# Reading the interface of a minibinder with a NodB homology domain

The starting design is a 77-residue minibinder that lays two strands alongside strands of its target, a bacterial NodB homology domain-containing protein, and rests two helices against the neighbouring surface.

Target sequence: MWRLKDTSINDVSSGKVSADLLYQNGFKVIGWDIEWQHDAKTKVPIQTVTDIMELIEMRLKENKTVRKGHLVLLAHDEMFRMGWEESELKKLIGKLKRRGCYRFEHLRNYPD

Starting design: PPSLYIFFAFQFPGLSSLPVAVPRSRDPATARKVLKELRKLGLVVGVAPELLDDDDDDDDDAKAFYDAFQKFLDEDQ

The two are predicted to dock like this:
């Protein structure tokens, strides 16, 4: 059993400890590159679909992702619970697919 | 071509400081048990919607959204 011995001396270490425990217990642990943020009260997204598309392009072009050639977008499902068909997420994915220069993958396939 | 991945975080405060966990097993009961133990240890993580700690009908909309998202993501690839 782990122990957090006081105090945040382990803040960076506790991220590693958490990752190791998750991995040992049947999880894959993945960092993210971009967070699609929302206002906590209104649930309105802070970045537009276009903003997110530009961030994706720039991060990949500049090799500023955790793993070169791989980009993880963190989204909060609360922002999209109005329904899939009207969601900004569907709009984003549709526009990215129309550009035709990305491969959408499931997180389970993220390289170790 | 570059690979894009999309992850949904649940409403957990402080998620931005911790890694995202994706279960390798598809057994939700086992994964949920492990997550409860890790949360007791102060290790907060985001998970796929099928691992939400409940219940129940309250999650039907989330599951429907996730299913539509996965289906759309897989189309034309």
């Amino acid at each position: 059993m782990w122990r957090l011995k006081d105090t945040s001396i382990n803040d960076v270490s506790s991220g590693k400890v958490s990752a190791d425990l998750l991995y040992q217990n049947g999880f894959k642990v993945i960092g993210w590159d971009i967070e699609w943020q929302h206002d906590a009260k209104t649930k309105v997204p802070i970045q537009t679909v276009t903003d997110i598309m530009e961030l994706i392009e720039m991060r990949l072009k500049e090799n500023k992702t955790v793993r070169k050639g791989h980009l993880v977008l963190l989204a909060h499902d609360e922002m999209f619970r109005m329904g899939w068909e009207e969601s900004e997420l569907k709009k984003l994915i549709g526009k990215l697919k129309r550009r035709g220069c990305y491969r959408f993958e499931h997180l389970r396939n993220y390289p170790d | 071509p570059p690979s894009l991945y999309i992850f949904f975080a649940f409403q957990f405060p402080g998620l931005s400081s911790l890694p995202v966990a994706v279960p390798r097993s598809r057994d939700p009961a086992t994964a949920r048990k492990v997550l409860k133990e890790l949360r007791k240890l102060g290790l907060v993580v985001g998970v796929a919607p099928e691992l939400l700690d409940d219940d129940d009908d309250d999650d039907d909309d989330a599951k429907a959204f996730y299913d539509a998202f996965q289906k759309f993501l897989d189309e034309d690839q």

The binder's first strand makes backbone hydrogen bonds with target L71, L73 and A75 on one side and R103 and E105 on the other. Its second strand pairs with target K28 and I30. Its first helix covers target L22 and F27, while its second brings phenylalanines against target W84, L89 and I93.

All structures and outcomes here are computed predictions, not experimental measurements. Substitutions are always in the binder, and each design is compared with the working design, the best one so far.

## The loops and helix faces

Q: Can you tell whether P19A/R26L/L43V damages the interface?

A: It likely benefits predicted binding. Binder L26 lies against target G26 and F27, where arginine had no lasting contact. V43 keeps target S18 and adds L22, and A19 trades target V29 for I30. Added nonpolar contact may explain the gain, though no single substitution can claim it. This becomes the working design.

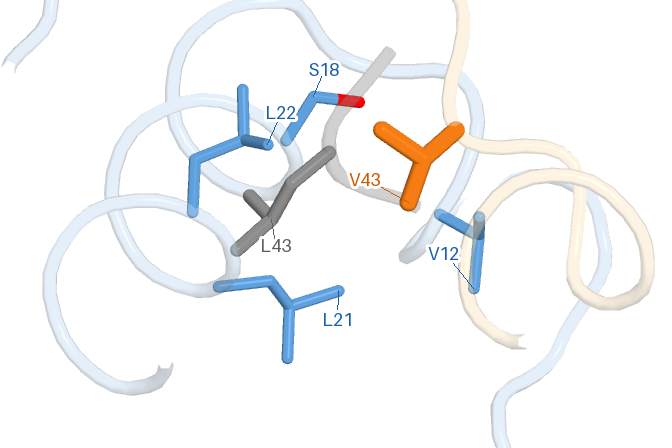
L43V with target V12, S18, L21 and L22 in blue, the old side chain overlaid in gray and the new one in orange. The close-ups each come from a single predicted structure, whose polar contacts are dashed; the discussion ignores those that don't recur across predictions.

Q: Should S3Y/V34M be avoided?

A: Not necessarily; it is predicted to be neutral. Binder Y3 keeps serine's backbone hydrogen bonds to target G69 and L71 and adds contact with H70 and R103. M34 meets target N25 and F27 just as valine does. The working design stays.

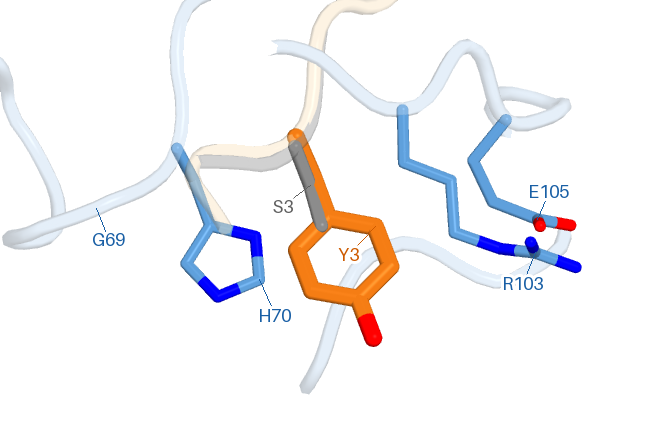
S3Y with target G69, H70, R103 and E105.

Q: What would you expect if F65K were applied to the binder?

A: Expect weaker binding. On the second helix, F65 nestles among target F80, G83, W84, S87 and L89, whereas lysine reaches only F80. A flexible, charged side chain probably covers this largely hydrophobic patch poorly. Binder D74 also loses its hydrogen bond to target H106. F65 is retained.

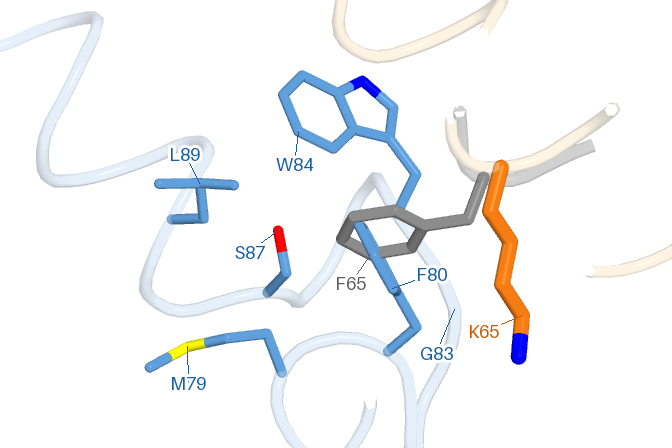
F65K with target F80, G83, W84, S87 and L89.

Q: Could L18Y/L41E weaken the interaction with the target?

A: Unlikely; predicted binding stays similar. Binder position 18 only grazes target W32, as leucine or tyrosine. On the first helix, E41 gives up leucine's contact with target L4, which suggests that this contact contributes little. Neither substitution is kept.

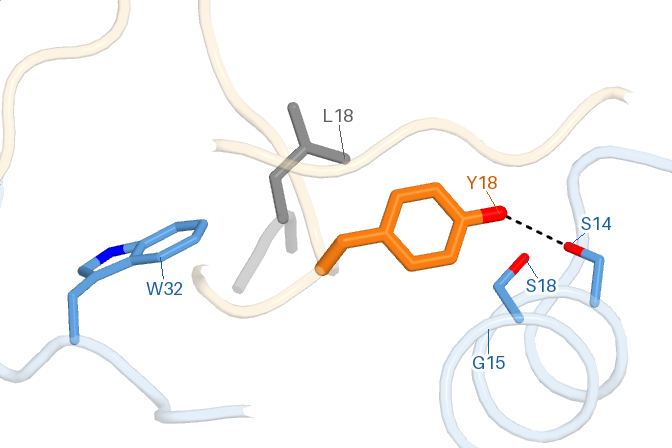
L18Y with target S14, G15, S18 and W32.

Q: Which direction does binding move with L15I?

A: Nowhere; the prediction stays flat. The binder's loop leucine only brushes target S14 and G15, and isoleucine finds no consistent partner, so there seems little to lose. The working design is unchanged.

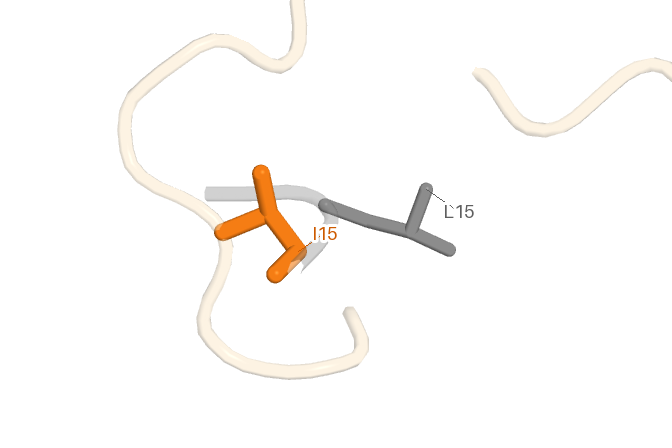
L15I in overlay, with no target residue near enough to draw.

Q: How would L18A/L26R change the binder's engagement with the target?

A: It leaves modelled engagement about the same. Binder A18 skims target R3 as well as W32. Restoring R26 removes the packing against target G26 and F27 and puts a positive charge near target R108. The contacts don't explain why this costs so little, but the result cautions against crediting L26 alone for the earlier gain. Neither substitution carries forward.

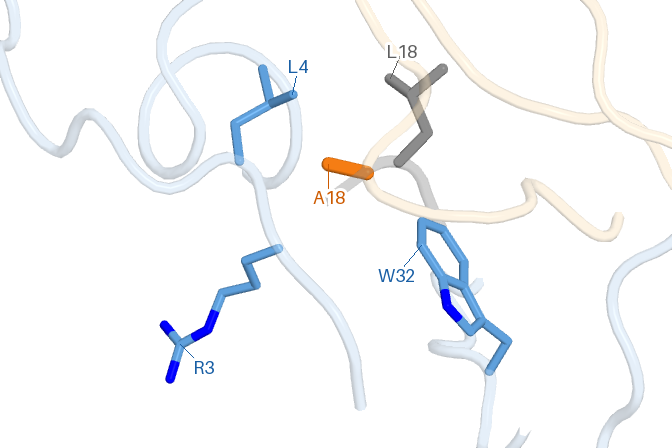
L18A with target R3, L4 and W32.

## The second helix and the chain ends

Q: Would you be able to tell whether F69D/D74L/E75V damages the interface?

A: Yes, predicted binding suffers greatly. In the working design, F69 sits against target W84, L89 and I93, D74 hydrogen-bonds to target H106, and the backbone of E75 bonds to target K97. The variant cannot be placed reliably, so its contacts are unknown. Aspartate in a hydrophobic patch is a plausible cause, though it is not tested alone. All three substitutions are dropped.

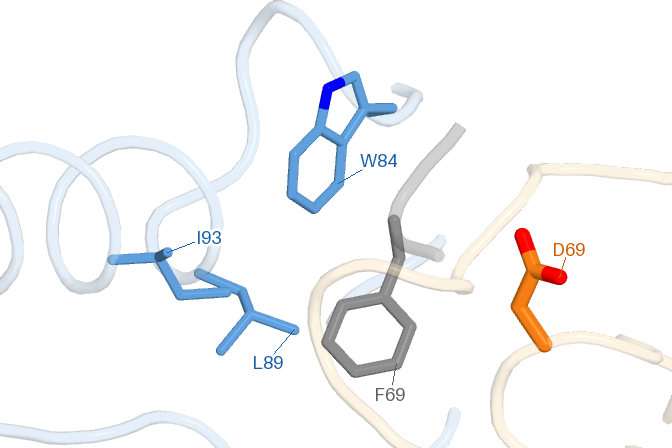
F69D laid onto the earlier pose, with target W84, L89 and I93.

Q: Should L35N/Q77Y be avoided?

A: Not necessarily; the computed effect is neutral. Binder N35 keeps only a trace of leucine's contact with target F27. Y77 rests on target K97, where glutamine only brushed target Y102 and F104. The pose also shifts, with binder L4 replacing P2 against target L60. Gains and losses may cancel, and the working design stays.

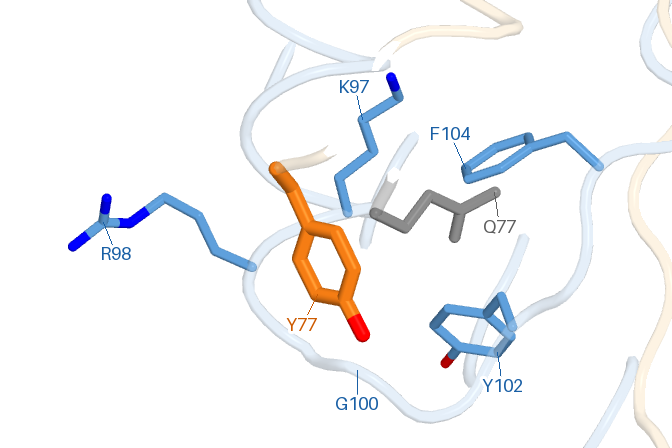
Q77Y with target K97, R98, Y102 and F104.

Q: What would you expect if the binder carried S3P?

A: Expect much stronger binding. Serine's backbone hydrogen-bonds to target G69 and L71, whereas proline leans on target R103, and the first strand slides along by two residues. Binder L4 takes over from P2 at target L60, and binder Y5 now pairs with target G69. Further along, binder I6, F7 and F10 occupy the former sites of L4, Y5 and F8.

Proline has no backbone NH to donate, so it probably disfavors the old pairing, which serine and tyrosine both support. Side chains alternate faces along a strand, so a two-residue slide preserves which way each points while changing its partners. This becomes the working design.

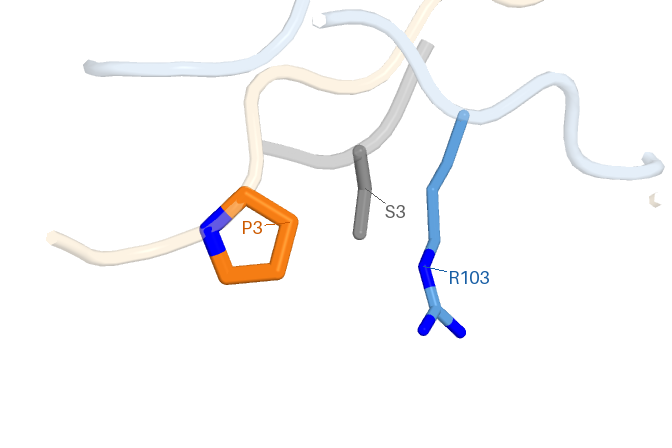
S3P, with the old binder overlaid on the new pose, beside target R103.

Q: Could L4P weaken the interaction?

A: Unlikely; it is expected to stay similar. Binder P4 keeps leucine's contacts with target L60 and Y102 and the backbone hydrogen bond to R103, and adds contact with target G69. Proline can still accept a hydrogen bond through its carbonyl, which may be why it fits at this end of the strand. The working design keeps leucine.

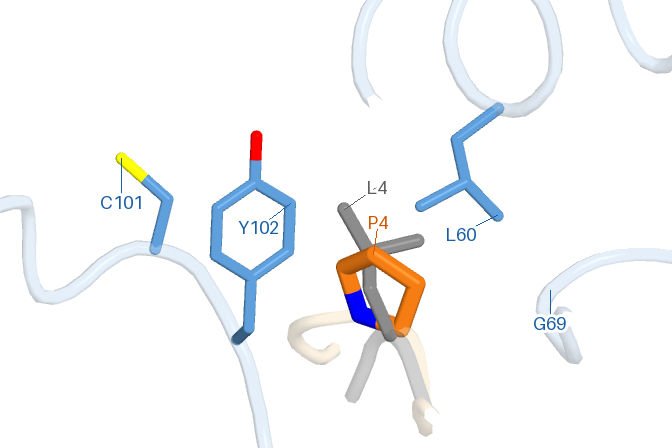
L4P with target L60, G69, C101 and Y102.

Q: Which way does binding move with F69M?

A: Nowhere much; predicted binding stays flat. Methionine holds target W84 and L89 but loses phenylalanine's contact with I93. Elsewhere, binder Q11 gains a hydrogen bond to target E35, and binder E50 a salt bridge to target R108. A sizeable hydrophobic side chain appears sufficient here, even without a ring. F69 stays.

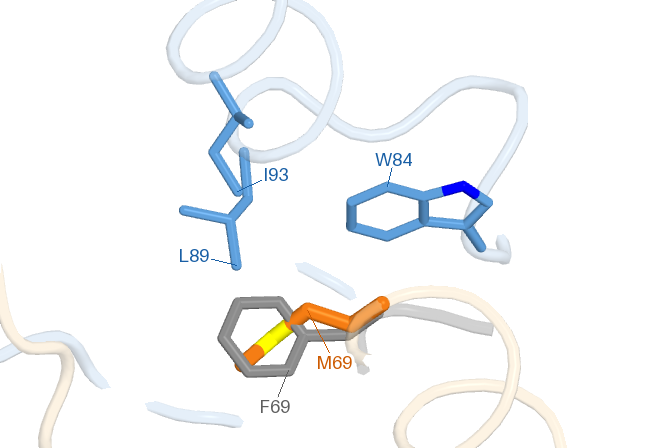
F69M with target W84, L89 and I93.

## The first strand and the surrounding contacts

Q: How would I6K/F10L/L18Q change engagement with the target?

A: It sharply weakens predicted engagement. Binder I6 ordinarily sits among target I56, L96, Y102 and F104, and binder F10 against target A75, F80 and L89. In the shifted pose, K6 pairs with target G69 and L71 and forms a salt bridge with E105, while L10 moves to target W32, V72, L74 and L107. Q18 still only grazes target W32.

The strand may slip to avoid burying lysine's charge, although the substitutions' effects cannot be separated. None is kept.

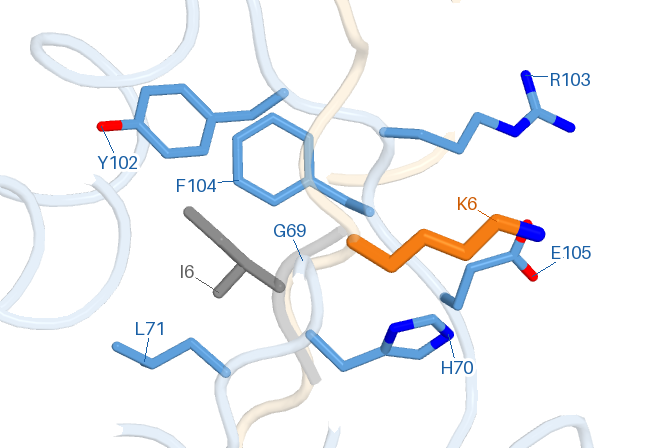
I6K with target G69, H70, L71, Y102, F104 and E105.

Q: Can you tell whether L26G damages the interface?

A: Yes, predicted binding likely suffers. Glycine loses leucine's packing against target G26 and F27 and scarcely reaches R108. Binder V20, on the second strand, also loses its packing with target I30 and L107. Since arginine is tolerated at binder position 26, the trouble may be glycine's flexibility loosening the loop and nearby strand. L26 stays.

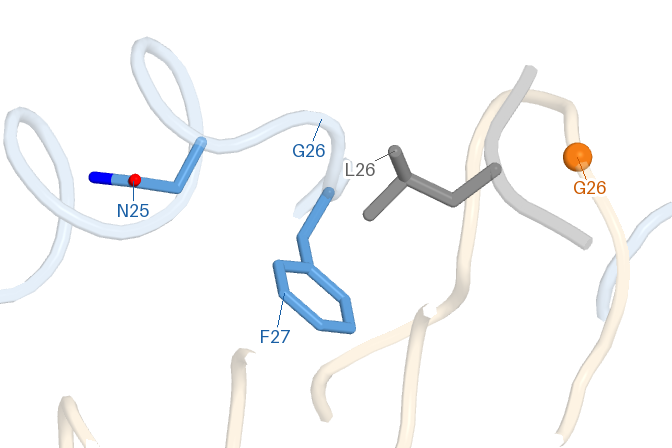
L26G with target N25, G26 and F27.

Q: Should L18H/A62R be avoided?

A: No, it boosts predicted binding. On the second helix, A62 has no lasting contact, but R62 forms a salt bridge with target D77, despite the like charge of target R81 nearby. Binder P13 leaves target D77, and binder E50 gains a salt bridge with target R108. H18 only brushes target W32, as leucine does, so arginine is the likelier contributor, though no design isolates it. Both substitutions enter the working design.

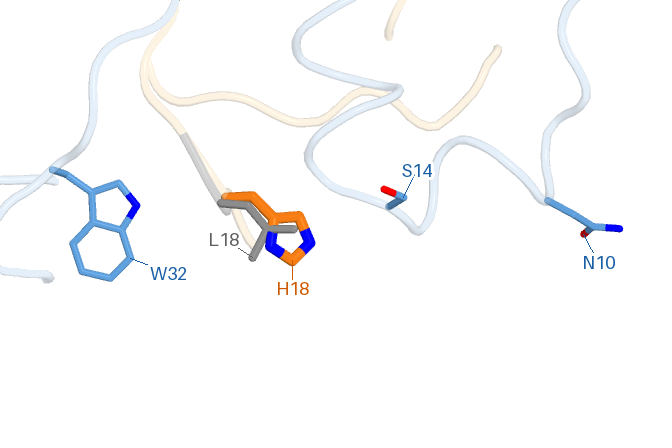
L18H with target N10, S14 and W32.

Q: What would you expect from F7H/F12L/E37K?

A: Expect roughly unchanged binding. Binder H7 preserves the strand pairing and most of phenylalanine's packing, losing target H106 but adding hydrogen bonds to target H70 and the backbone of E105. L12 picks up contact with target D77, while binder position 37 has no steady partner with either charge. New polar bonds may offset reduced hydrophobic contact. The working design stays.

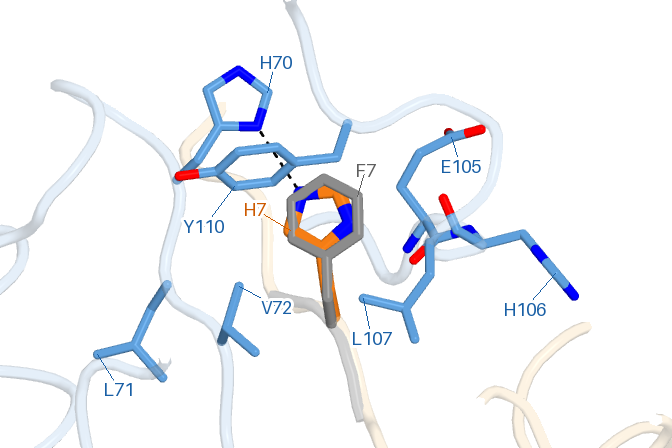
F7H with target H70, V72, E105, H106, L107 and Y110.

Q: Could F10M/S16A weaken the interaction?

A: Yes, it is predicted to weaken it greatly. Binder F10 fits against target A75, F80 and L89, but M10 holds no stable contact. The pose shifts, and binder P2 returns to target L60 and R103, resembling the starting alignment. Binder position 16 lacks a steady contact before and after, so loss of the ring is the likelier cause, though that remains an inference. Neither substitution is kept.

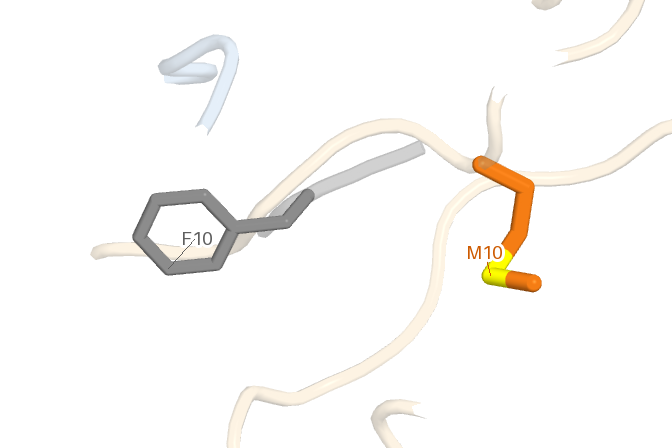
F10M in overlay, with no target residue close enough to show.

Q: Which direction does binding move with A68S?

A: Neither up nor down; the prediction is about level. On the second helix, serine touches target W84 as alanine does, suggesting that either small side chain fits. Binder V22 adds contact with target R108 without evident benefit. The working design keeps A68.

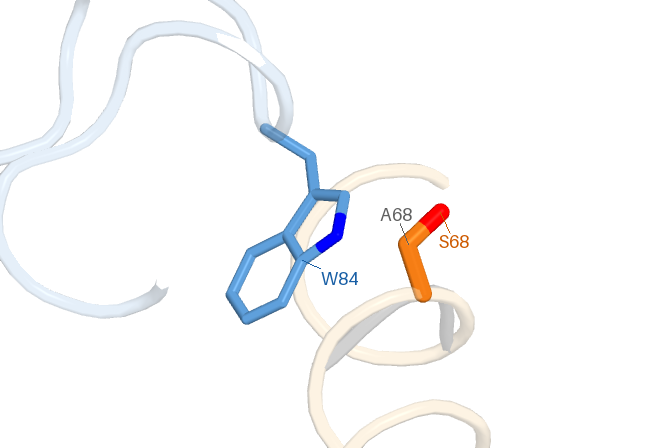
A68S with target W84.

## The whole interface

The best design overall carries S3P/L18H/P19A/R26L/L43V/A62R. It is predicted to bind far better than the start, and its interface is modelled with confidence.

Final design: PPPLYIFFAFQFPGLSSHAVAVPRSLDPATARKVLKELRKLGVVVGVAPELLDDDDDDDDDRKAFYDAFQKFLDEDQ

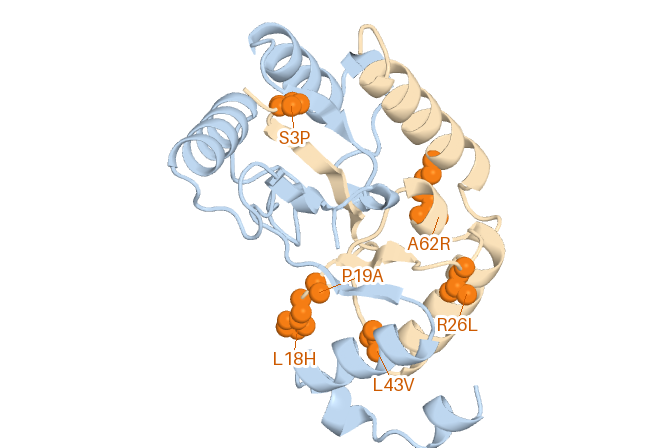
The final complex, with the target pale blue, the binder pale orange and the side chains that differ from the start as orange spheres.

The predictions favor a first strand paired with target G69 to D77 on one side and R103 to E105 on the other, in the alignment that binder P3 appears to encourage. That alignment puts hydrophobic I6 against target I56 and L96, a ring at binder position 7 against target V72 and Y110, and aromatic F10 against target F80 and L89.

On the binder's second helix, they favor large hydrophobic side chains over target W84, L89 and I93: phenylalanine at 65, phenylalanine or methionine at 69, and F72, whose role is suggested by contacts alone. A small residue suits position 68, and arginine at 62 can reach target D77. The second strand pairs with target K28 and I30, while nonpolar binder residues such as L26 and V43 cover target F27 and L22.

The predictions disfavor lysine at binder position 65 and glycine at 26. Less certainly, because the substitutions come in groups, they also warn against charge at 6 or 69 and against losing the ring at 10. Peripheral binder positions such as 15 and 18 appear to leave much more freedom.